# Fitting a minibinder to a DUF2513 domain-containing protein

The surface covered by the starting binder was a largely helical stretch near the target's C-terminus, where a row of hydrophobic side chains ran beside charged ones. The target was a DUF2513 domain-containing protein from Vibrionaceae, and the binder had 65 residues. None of these binders was made or assayed, so all structures and binding effects are predictions.

Target: MDIDYSVIKAILKKLKEMQSPYVSSDEFYLNYLESNCKGFIFHWHLIIENNLISTNKNEINNILDSGLNPSLQNPLKFSQNSIKQLRLTNRGIDFLSSLEKPEITTIILDKFKNEGLSSVIDITKKLAIKVLEKKIDHIIS

Starting binder: SNPLGMTPRERRDMDRLMRPFYRKHGPKYSPEINYMIYKKFFEAYRREGAAPVERALKKLDALLN

Backbone model:
């Protein structure tokens, strides 16, 4: 299964909208993830493993610590194991902001679609800096 | 040129020009990126003087919001 950045963007954006400053994992499941199951399990793994979401107590990179993991009975569905208070990390906020910029998403899809998510997150940081450099060069030319 | 070779006057002018930008945007960037920004505006300062650099910094601030 290939990484679908529109799915990653949708998940991060929805969590940003719901957090106040947190959203409980059961509320996020019931109000969003349950009805949007196709491809969400794969991308939830990627999001958690890349530290884009944390709990109110700790950064997490293990899906079991998110309060939401694949069901043992049906691995294409979520199962709840405990209620966690979820939020975007700074890394998650920054990556979502980058994904909302068409110039960055175009480059990712054209040139980096076969890279792992960790690499793409690092590349988008570098791209944002390069865009900054170009804006400066244009302004001072 | 290498190193920057700033005179005391150039240092005072650049510090004055860059201070508002760094207070607002500096924490968003690593030391390496902040140095790149400083170096580019210093090169413009030597080329065109303080007033064009001040205007350029205001334009950049507006773009970065």
């Amino acid at each position: 299964m290939d990484i679908d950045y529109s799915v990653i963007k949708a998940i991060l954006k929805k969590l940003k909208e719901m957090q106040s400053p947190y959203v409980s994992s059961d509320e996020f499941y019931l109000n969003y993830l349950e009805s949007n199951c196709k491809g969400f399990i794969f991308h939830w793994h990627l999001i958690i493993e890349n530290n884009l979401i944390s709990t109110n107590k700790n950064e997490i990179n293990n899906i079991l610590d998110s309060g939401l993991n694949p069901s043992l009975q049906n691995p294409l569905k979520f199962s709840q194991n405990s209620i966690k208070q979820l939020r975007l990390t700074n890394r998650g906020i920054d990556f979502l902001s980058s994904l909302e910029k068409p110039e960055i998403t175009t480059i990712i899809l054209d040139k980096f679609k076969n890279e792992g998510l960790s690499s793409v997150i690092d590349i988008t940081k570098k791209l944002a800096i390069k865009v900054l450099e170009k804006k400066i060069d244009h302004i001072i030319s | 040129s290498n190193p920057l070779g700033m005179t005391p006057r150039e240092r005072r002018d650049m510090d004055r020009l860059m201070r508002p930008f760094y207070r607002k945007h500096g924490p968003k960037y690593s030391p390496e990126i902040n140095y790149m920004i400083y170096k580019k505006f210093f090169e413009a300062y030597r080329r065109e003087g303080a007033a064009p650099v001040e205007r350029a910094l205001k334009k950049l601030d507006a773009l970065l919001n």

The binder's helices 2 and 3 lay against the target's Ile129, Leu132, Ile136, Ile139 and Ile140, with Glu133 and Asp137 alongside. All swaps were in the binder, and residues numbered above 65 belong to the target. Each candidate was built from, and compared with, the best design so far, called the incumbent.

## F21L

F21L was flagged as a possible no-op for predicted affinity. Neither phenylalanine nor leucine at this helix 1 position held a steady contact with the target. The starting design remained the incumbent.

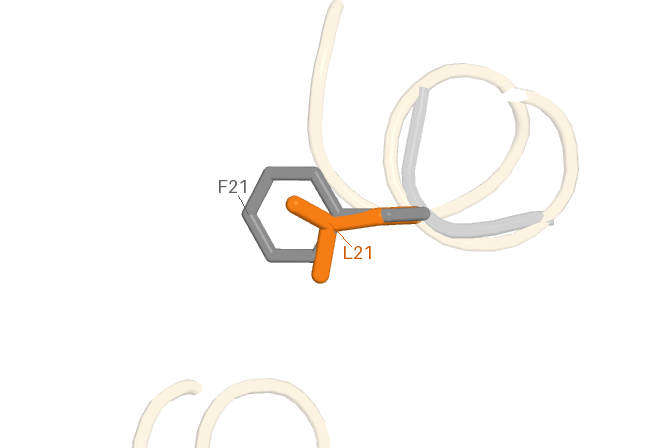
F21L, with no target residue near enough to draw; close-ups show old side chains in gray, new ones in orange and target residues in blue. The close-ups each come from a single predicted structure, whose polar contacts are dashed; a bond that most other predictions lack is treated as absent in the text.

## L60F

Relative to the incumbent, L60F gave an equivalent predicted binder and was not kept. The larger ring in helix 3 retained Ile136 and Ile139 and also reached Leu132. Binder Glu32 gained a salt bridge to Lys125 while Lys40 lost one to Glu133, so gains and losses may have cancelled.

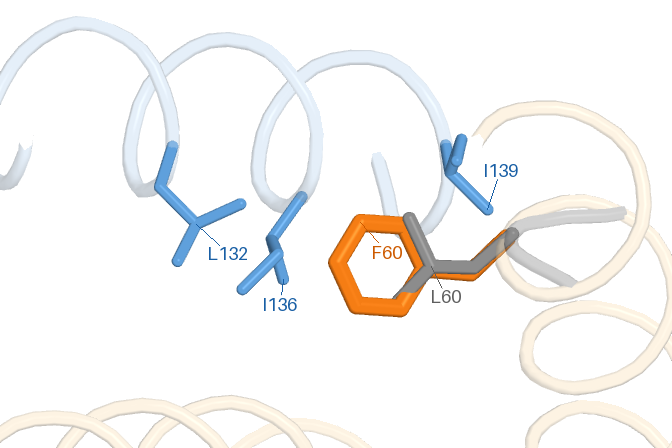
L60F beside target Leu132, Ile136 and Ile139.

## Y29M

Predicted binding after Y29M was on par with the incumbent's. The loop tyrosine had rested on Leu132, whereas methionine found no lasting partner, suggesting that this contact was dispensable. Tyr29 stayed.

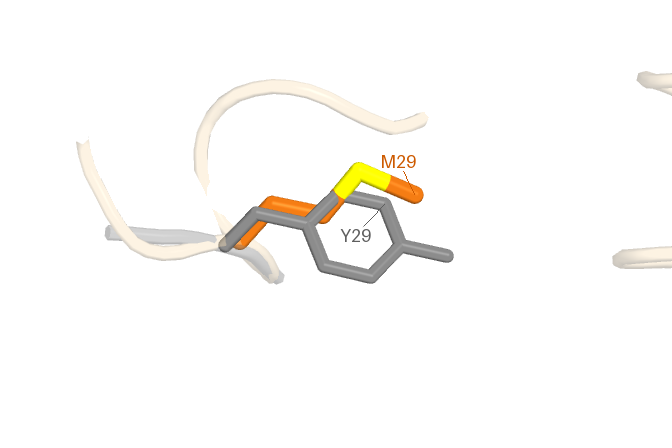
Y29M, with no target residue close enough to show.

## I33F and A56I

The computed binding verdict on I33F with A56I was a large decline. Ile33 in helix 2 had touched Ile129, and Ala56 in helix 3 had grazed Ile139 and Ile140. Added bulk may have crowded either site, but the model could not place this binder reliably.

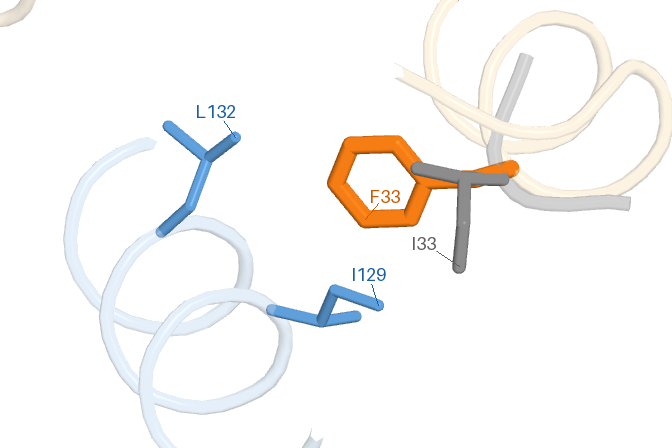
I33F near target Ile129 and Leu132.

## I37D and F41M

I37D with F41M was flagged for a large predicted affinity loss, and no dependable pose emerged. In helix 2, Ile37 had covered Leu132 and Ile136, and Phe41 had covered Ile136 and Ile140. Burying a carboxylate against hydrocarbon is costly, though losing the ring could also have mattered.

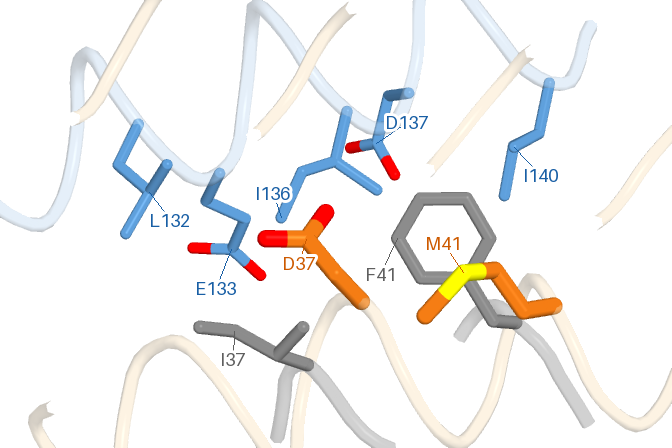
I37D and F41M overlaid on the earlier pose, by target Leu132, Ile136 and Ile140.

## I33E and A44I

Relative to the incumbent, I33E with A44I made a poorer predicted binder. Glu33 kept Ile129 and added Leu132, putting charge against nonpolar surface. Ile44, also in helix 2, touched Ile140 as alanine had, but Phe41 and Arg47 lost their hold on that residue. Either swap could have been responsible.

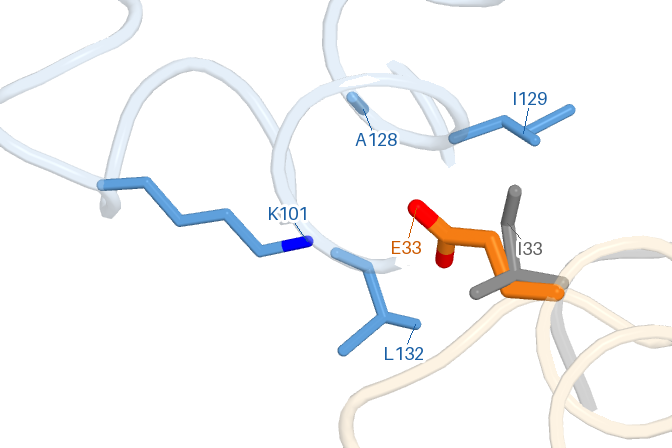
I33E with target Lys101, Ala128, Ile129 and Leu132.

## A44Y and L60F

Predicted binding after A44Y with L60F was better than the incumbent's, and both swaps were carried forward. Tyr44 offered Ile140 an aromatic ring in place of a methyl group, while Phe60 again extended to Leu132, with the same exchange of salt bridges. Because L60F alone had been neutral, the gain probably required Tyr44, by itself or together with Phe60.

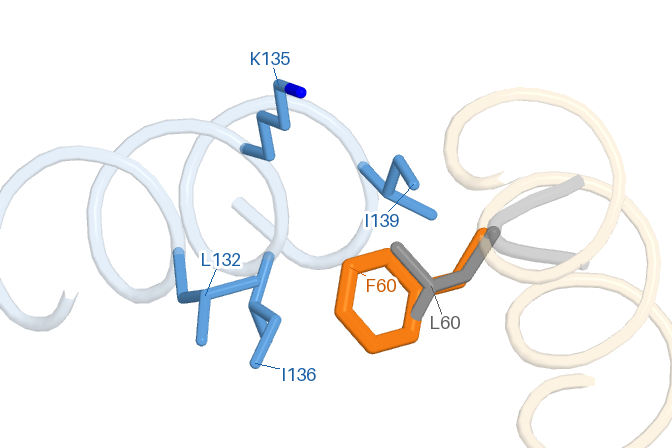
L60F among target Leu132, Lys135, Ile136 and Ile139.

## K40L and F41I

For K40L with F41I, the computed verdict was much worse binding, with no trustworthy pose. Lys40 in helix 2 had lain across Glu133 and Ile136 and paired with Asp137, a charge interaction leucine cannot supply. Isoleucine also removed the ring that had covered Ile136 and Ile140, so the cause remained unresolved.

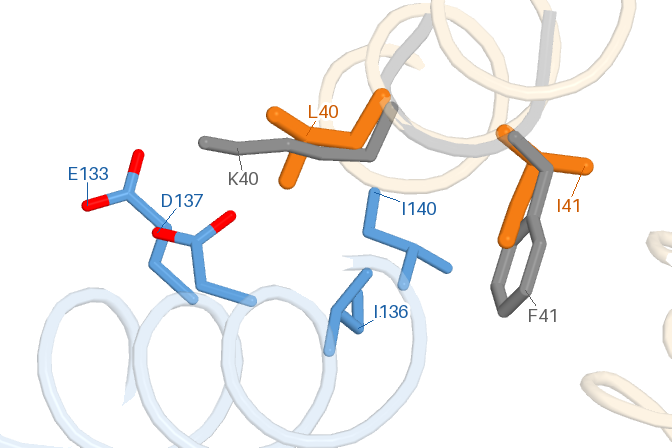
K40L and F41I overlaid on the earlier pose, by target Glu133, Ile136, Asp137 and Ile140.

## L63A

L63A was flagged as leaving predicted affinity about unchanged. Shortening this helix 3 residue gave up contact with Ile139, but a backbone hydrogen bond to Lys135 appeared, and Phe60 also met Lys135, perhaps compensating. Leu63 was retained.

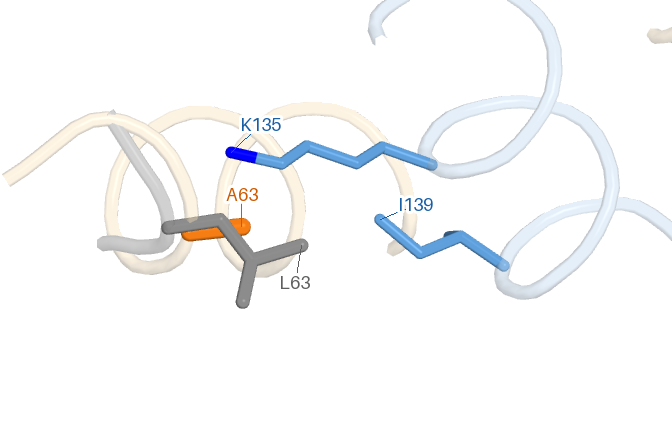
L63A near target Lys135 and Ile139.

## Y22F and M36L

Y22F with M36L made a better predicted binder, which became the incumbent. Position 22 in helix 1 had no stable target contact with either ring. In helix 2, Met36 had touched Leu132 and Glu133, whereas Leu36 settled on Ile129. That hydrophobic match was a plausible benefit, but neither swap was tried alone.

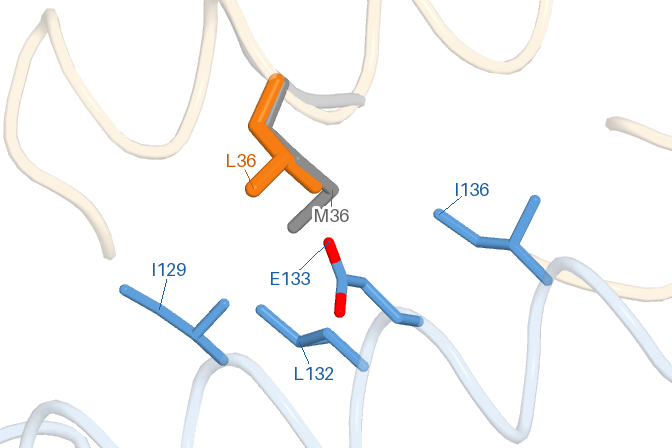
M36L with target Ile129, Leu132, Glu133 and Ile136.

## K40Q

Modelled binding after K40Q matched the incumbent's, so lysine stayed. Glutamine lost the Asp137 salt bridge but kept Ile136 and hydrogen-bonded to the Glu133 backbone. A positive charge was apparently not essential here.

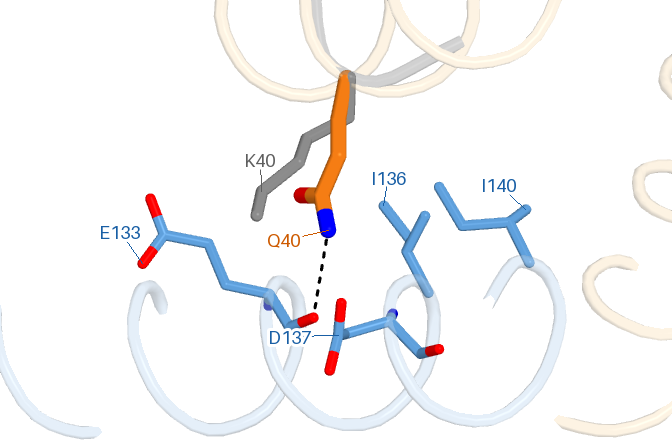
K40Q beside target Glu133, Ile136, Asp137 and Ile140.

## Y29H and S30T

The verdict on the loop swaps Y29H and S30T was sharply worsened predicted binding. His29 left Leu132. Ser30 had touched Asn90 and hydrogen-bonded to Asp94 through backbone and side chain, whereas Thr30 merely leaned on Asp94. Ile33 and Ile37 also lost contacts with Ile129 and Ile136, respectively. Since Y29M had been tolerated earlier, the lost hydrogen bonds were a reasonable but unproven suspect.

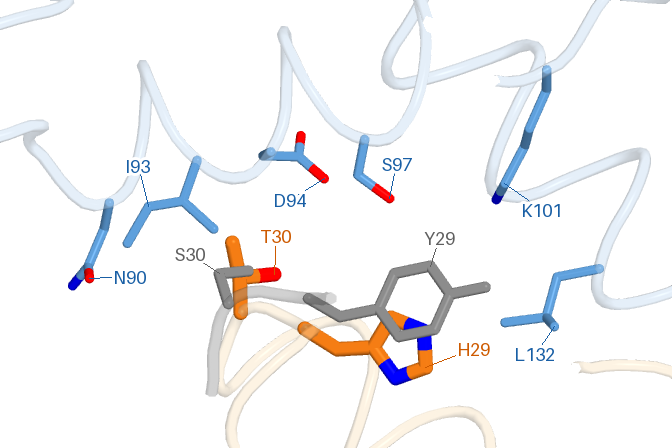
Y29H and S30T near target Asn90, Asp94 and Leu132.

## I37V and A56Y

I37V with A56Y drew a flag for a large predicted affinity loss. Valine shortened the side chain touching Ile136, and tyrosine added bulk where alanine had only brushed Ile139 and Ile140. Without a credible pose, underfilling and crowding could not be told apart.

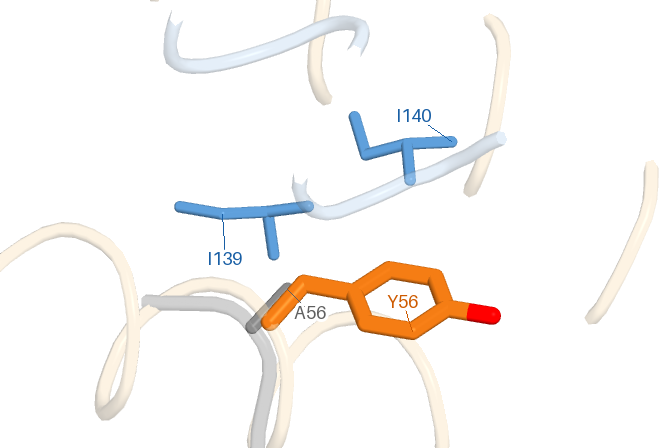
A56Y near target Ile139 and Ile140.

## P27I and Y29R

Relative to the incumbent, P27I with Y29R gave a poorer predicted binder. In helix 1, Pro27 had skimmed the target's Lys16 and Ile93, and isoleucine skimmed only Ile93. Arg29 gave up Leu132 and brought positive charge near Lys101, so repulsion may have contributed.

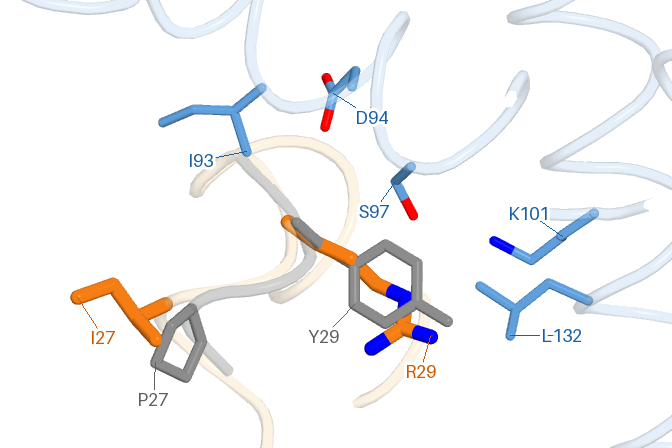
P27I and Y29R near target Ile93, Lys101 and Leu132.

## P27H and K40Y

Predicted binding after P27H with K40Y was worse than the incumbent's. His27 remained as peripheral as proline. Tyr40 hydrogen-bonded to Glu133 and kept Ile136, but lacked the Asp137 salt bridge. Ile37 lost Ile136, and Phe41 and Arg47 lost Ile140, perhaps because the rigid ring shifted helix 2.

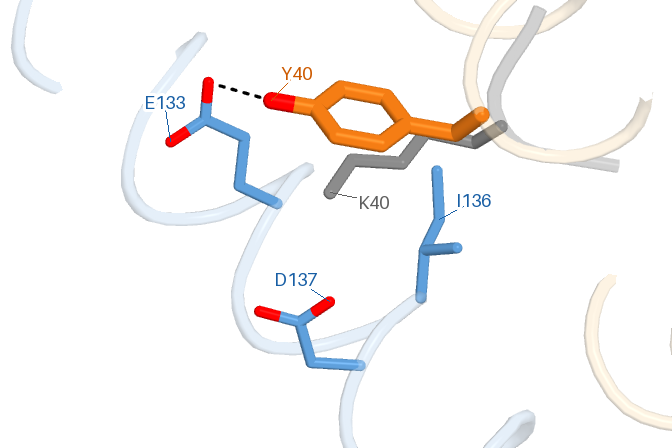
K40Y beside target Glu133, Ile136 and Asp137.

## K28D

The computed binding verdict on K28D was an improvement, and it became the incumbent. Lys28 in helix 1 had hovered near the target's Lys16, Ile93 and Ser97. Asp28 formed a salt bridge with that lysine and a backbone hydrogen bond to Ser97. Turning like charges into an opposite pair probably explained the gain. Meanwhile, Ile37 replaced Tyr29 against Leu132.

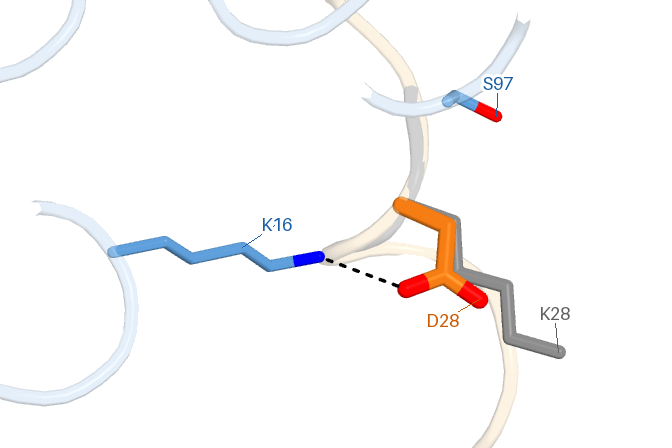
K28D with target Lys16 and Ser97.

## D28T and K40I

D28T with K40I was flagged for a predicted affinity loss and was not kept. Thr28 only grazed the target's Lys16, Ile93 and Ser97. Ile40 kept Ile136 but lost Glu133 and Asp137, and Phe41 slipped off Ile140. Both swaps removed salt bridges, so either could have contributed.

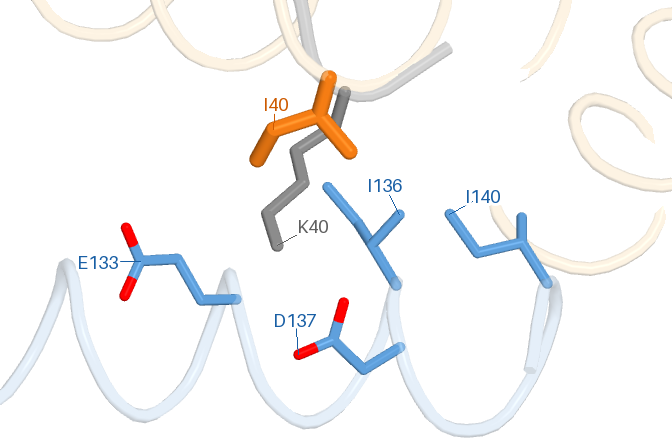
K40I with target Glu133, Ile136, Asp137 and Ile140.

## What the target wants

The best design carried Y22F, K28D, M36L, A44Y and L60F. It was predicted to bind far better than the start, with a confidently modelled interface.

Final binder: SNPLGMTPRERRDMDRLMRPFFRKHGPDYSPEINYLIYKKFFEYYRREGAAPVERALKKFDALLN

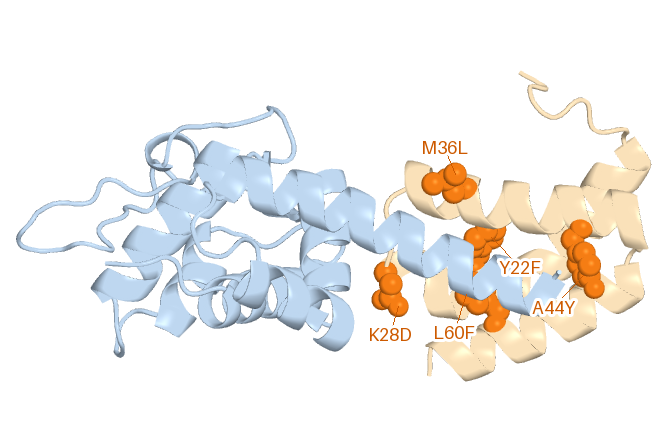
The final complex, with the target pale blue, the binder pale orange and side chains changed from the start as orange spheres.

The predictions favored hydrophobic cover along the target's nonpolar row: binder Ile33 and Leu36 on Ile129, Ile37 on Leu132 and Ile136, Phe41 on Ile136 and Ile140, Tyr44 on Ile140, and Phe60 spanning Leu132, Ile136 and Ile139.

Around that core, they favored polar partners: an acid at binder position 28 for the target's Lys16, serine at 30 for Asp94, and a flexible lysine or glutamine at 40 beside Glu133 and Asp137. Binder Glu32 paired with Lys125 and Arg47 with the Ile140 backbone, though neither was varied. Positions 21 and 63 tolerated smaller side chains.

The predictions argued against positive charge near the target's Lys16 or Lys101, acids at binder positions 33 and 37, bulk at 56, hydrophobic or aromatic residues at 40, and replacing Ile37, Phe41 or Ser30. Most of those warnings came from paired swaps, so each remained an inference.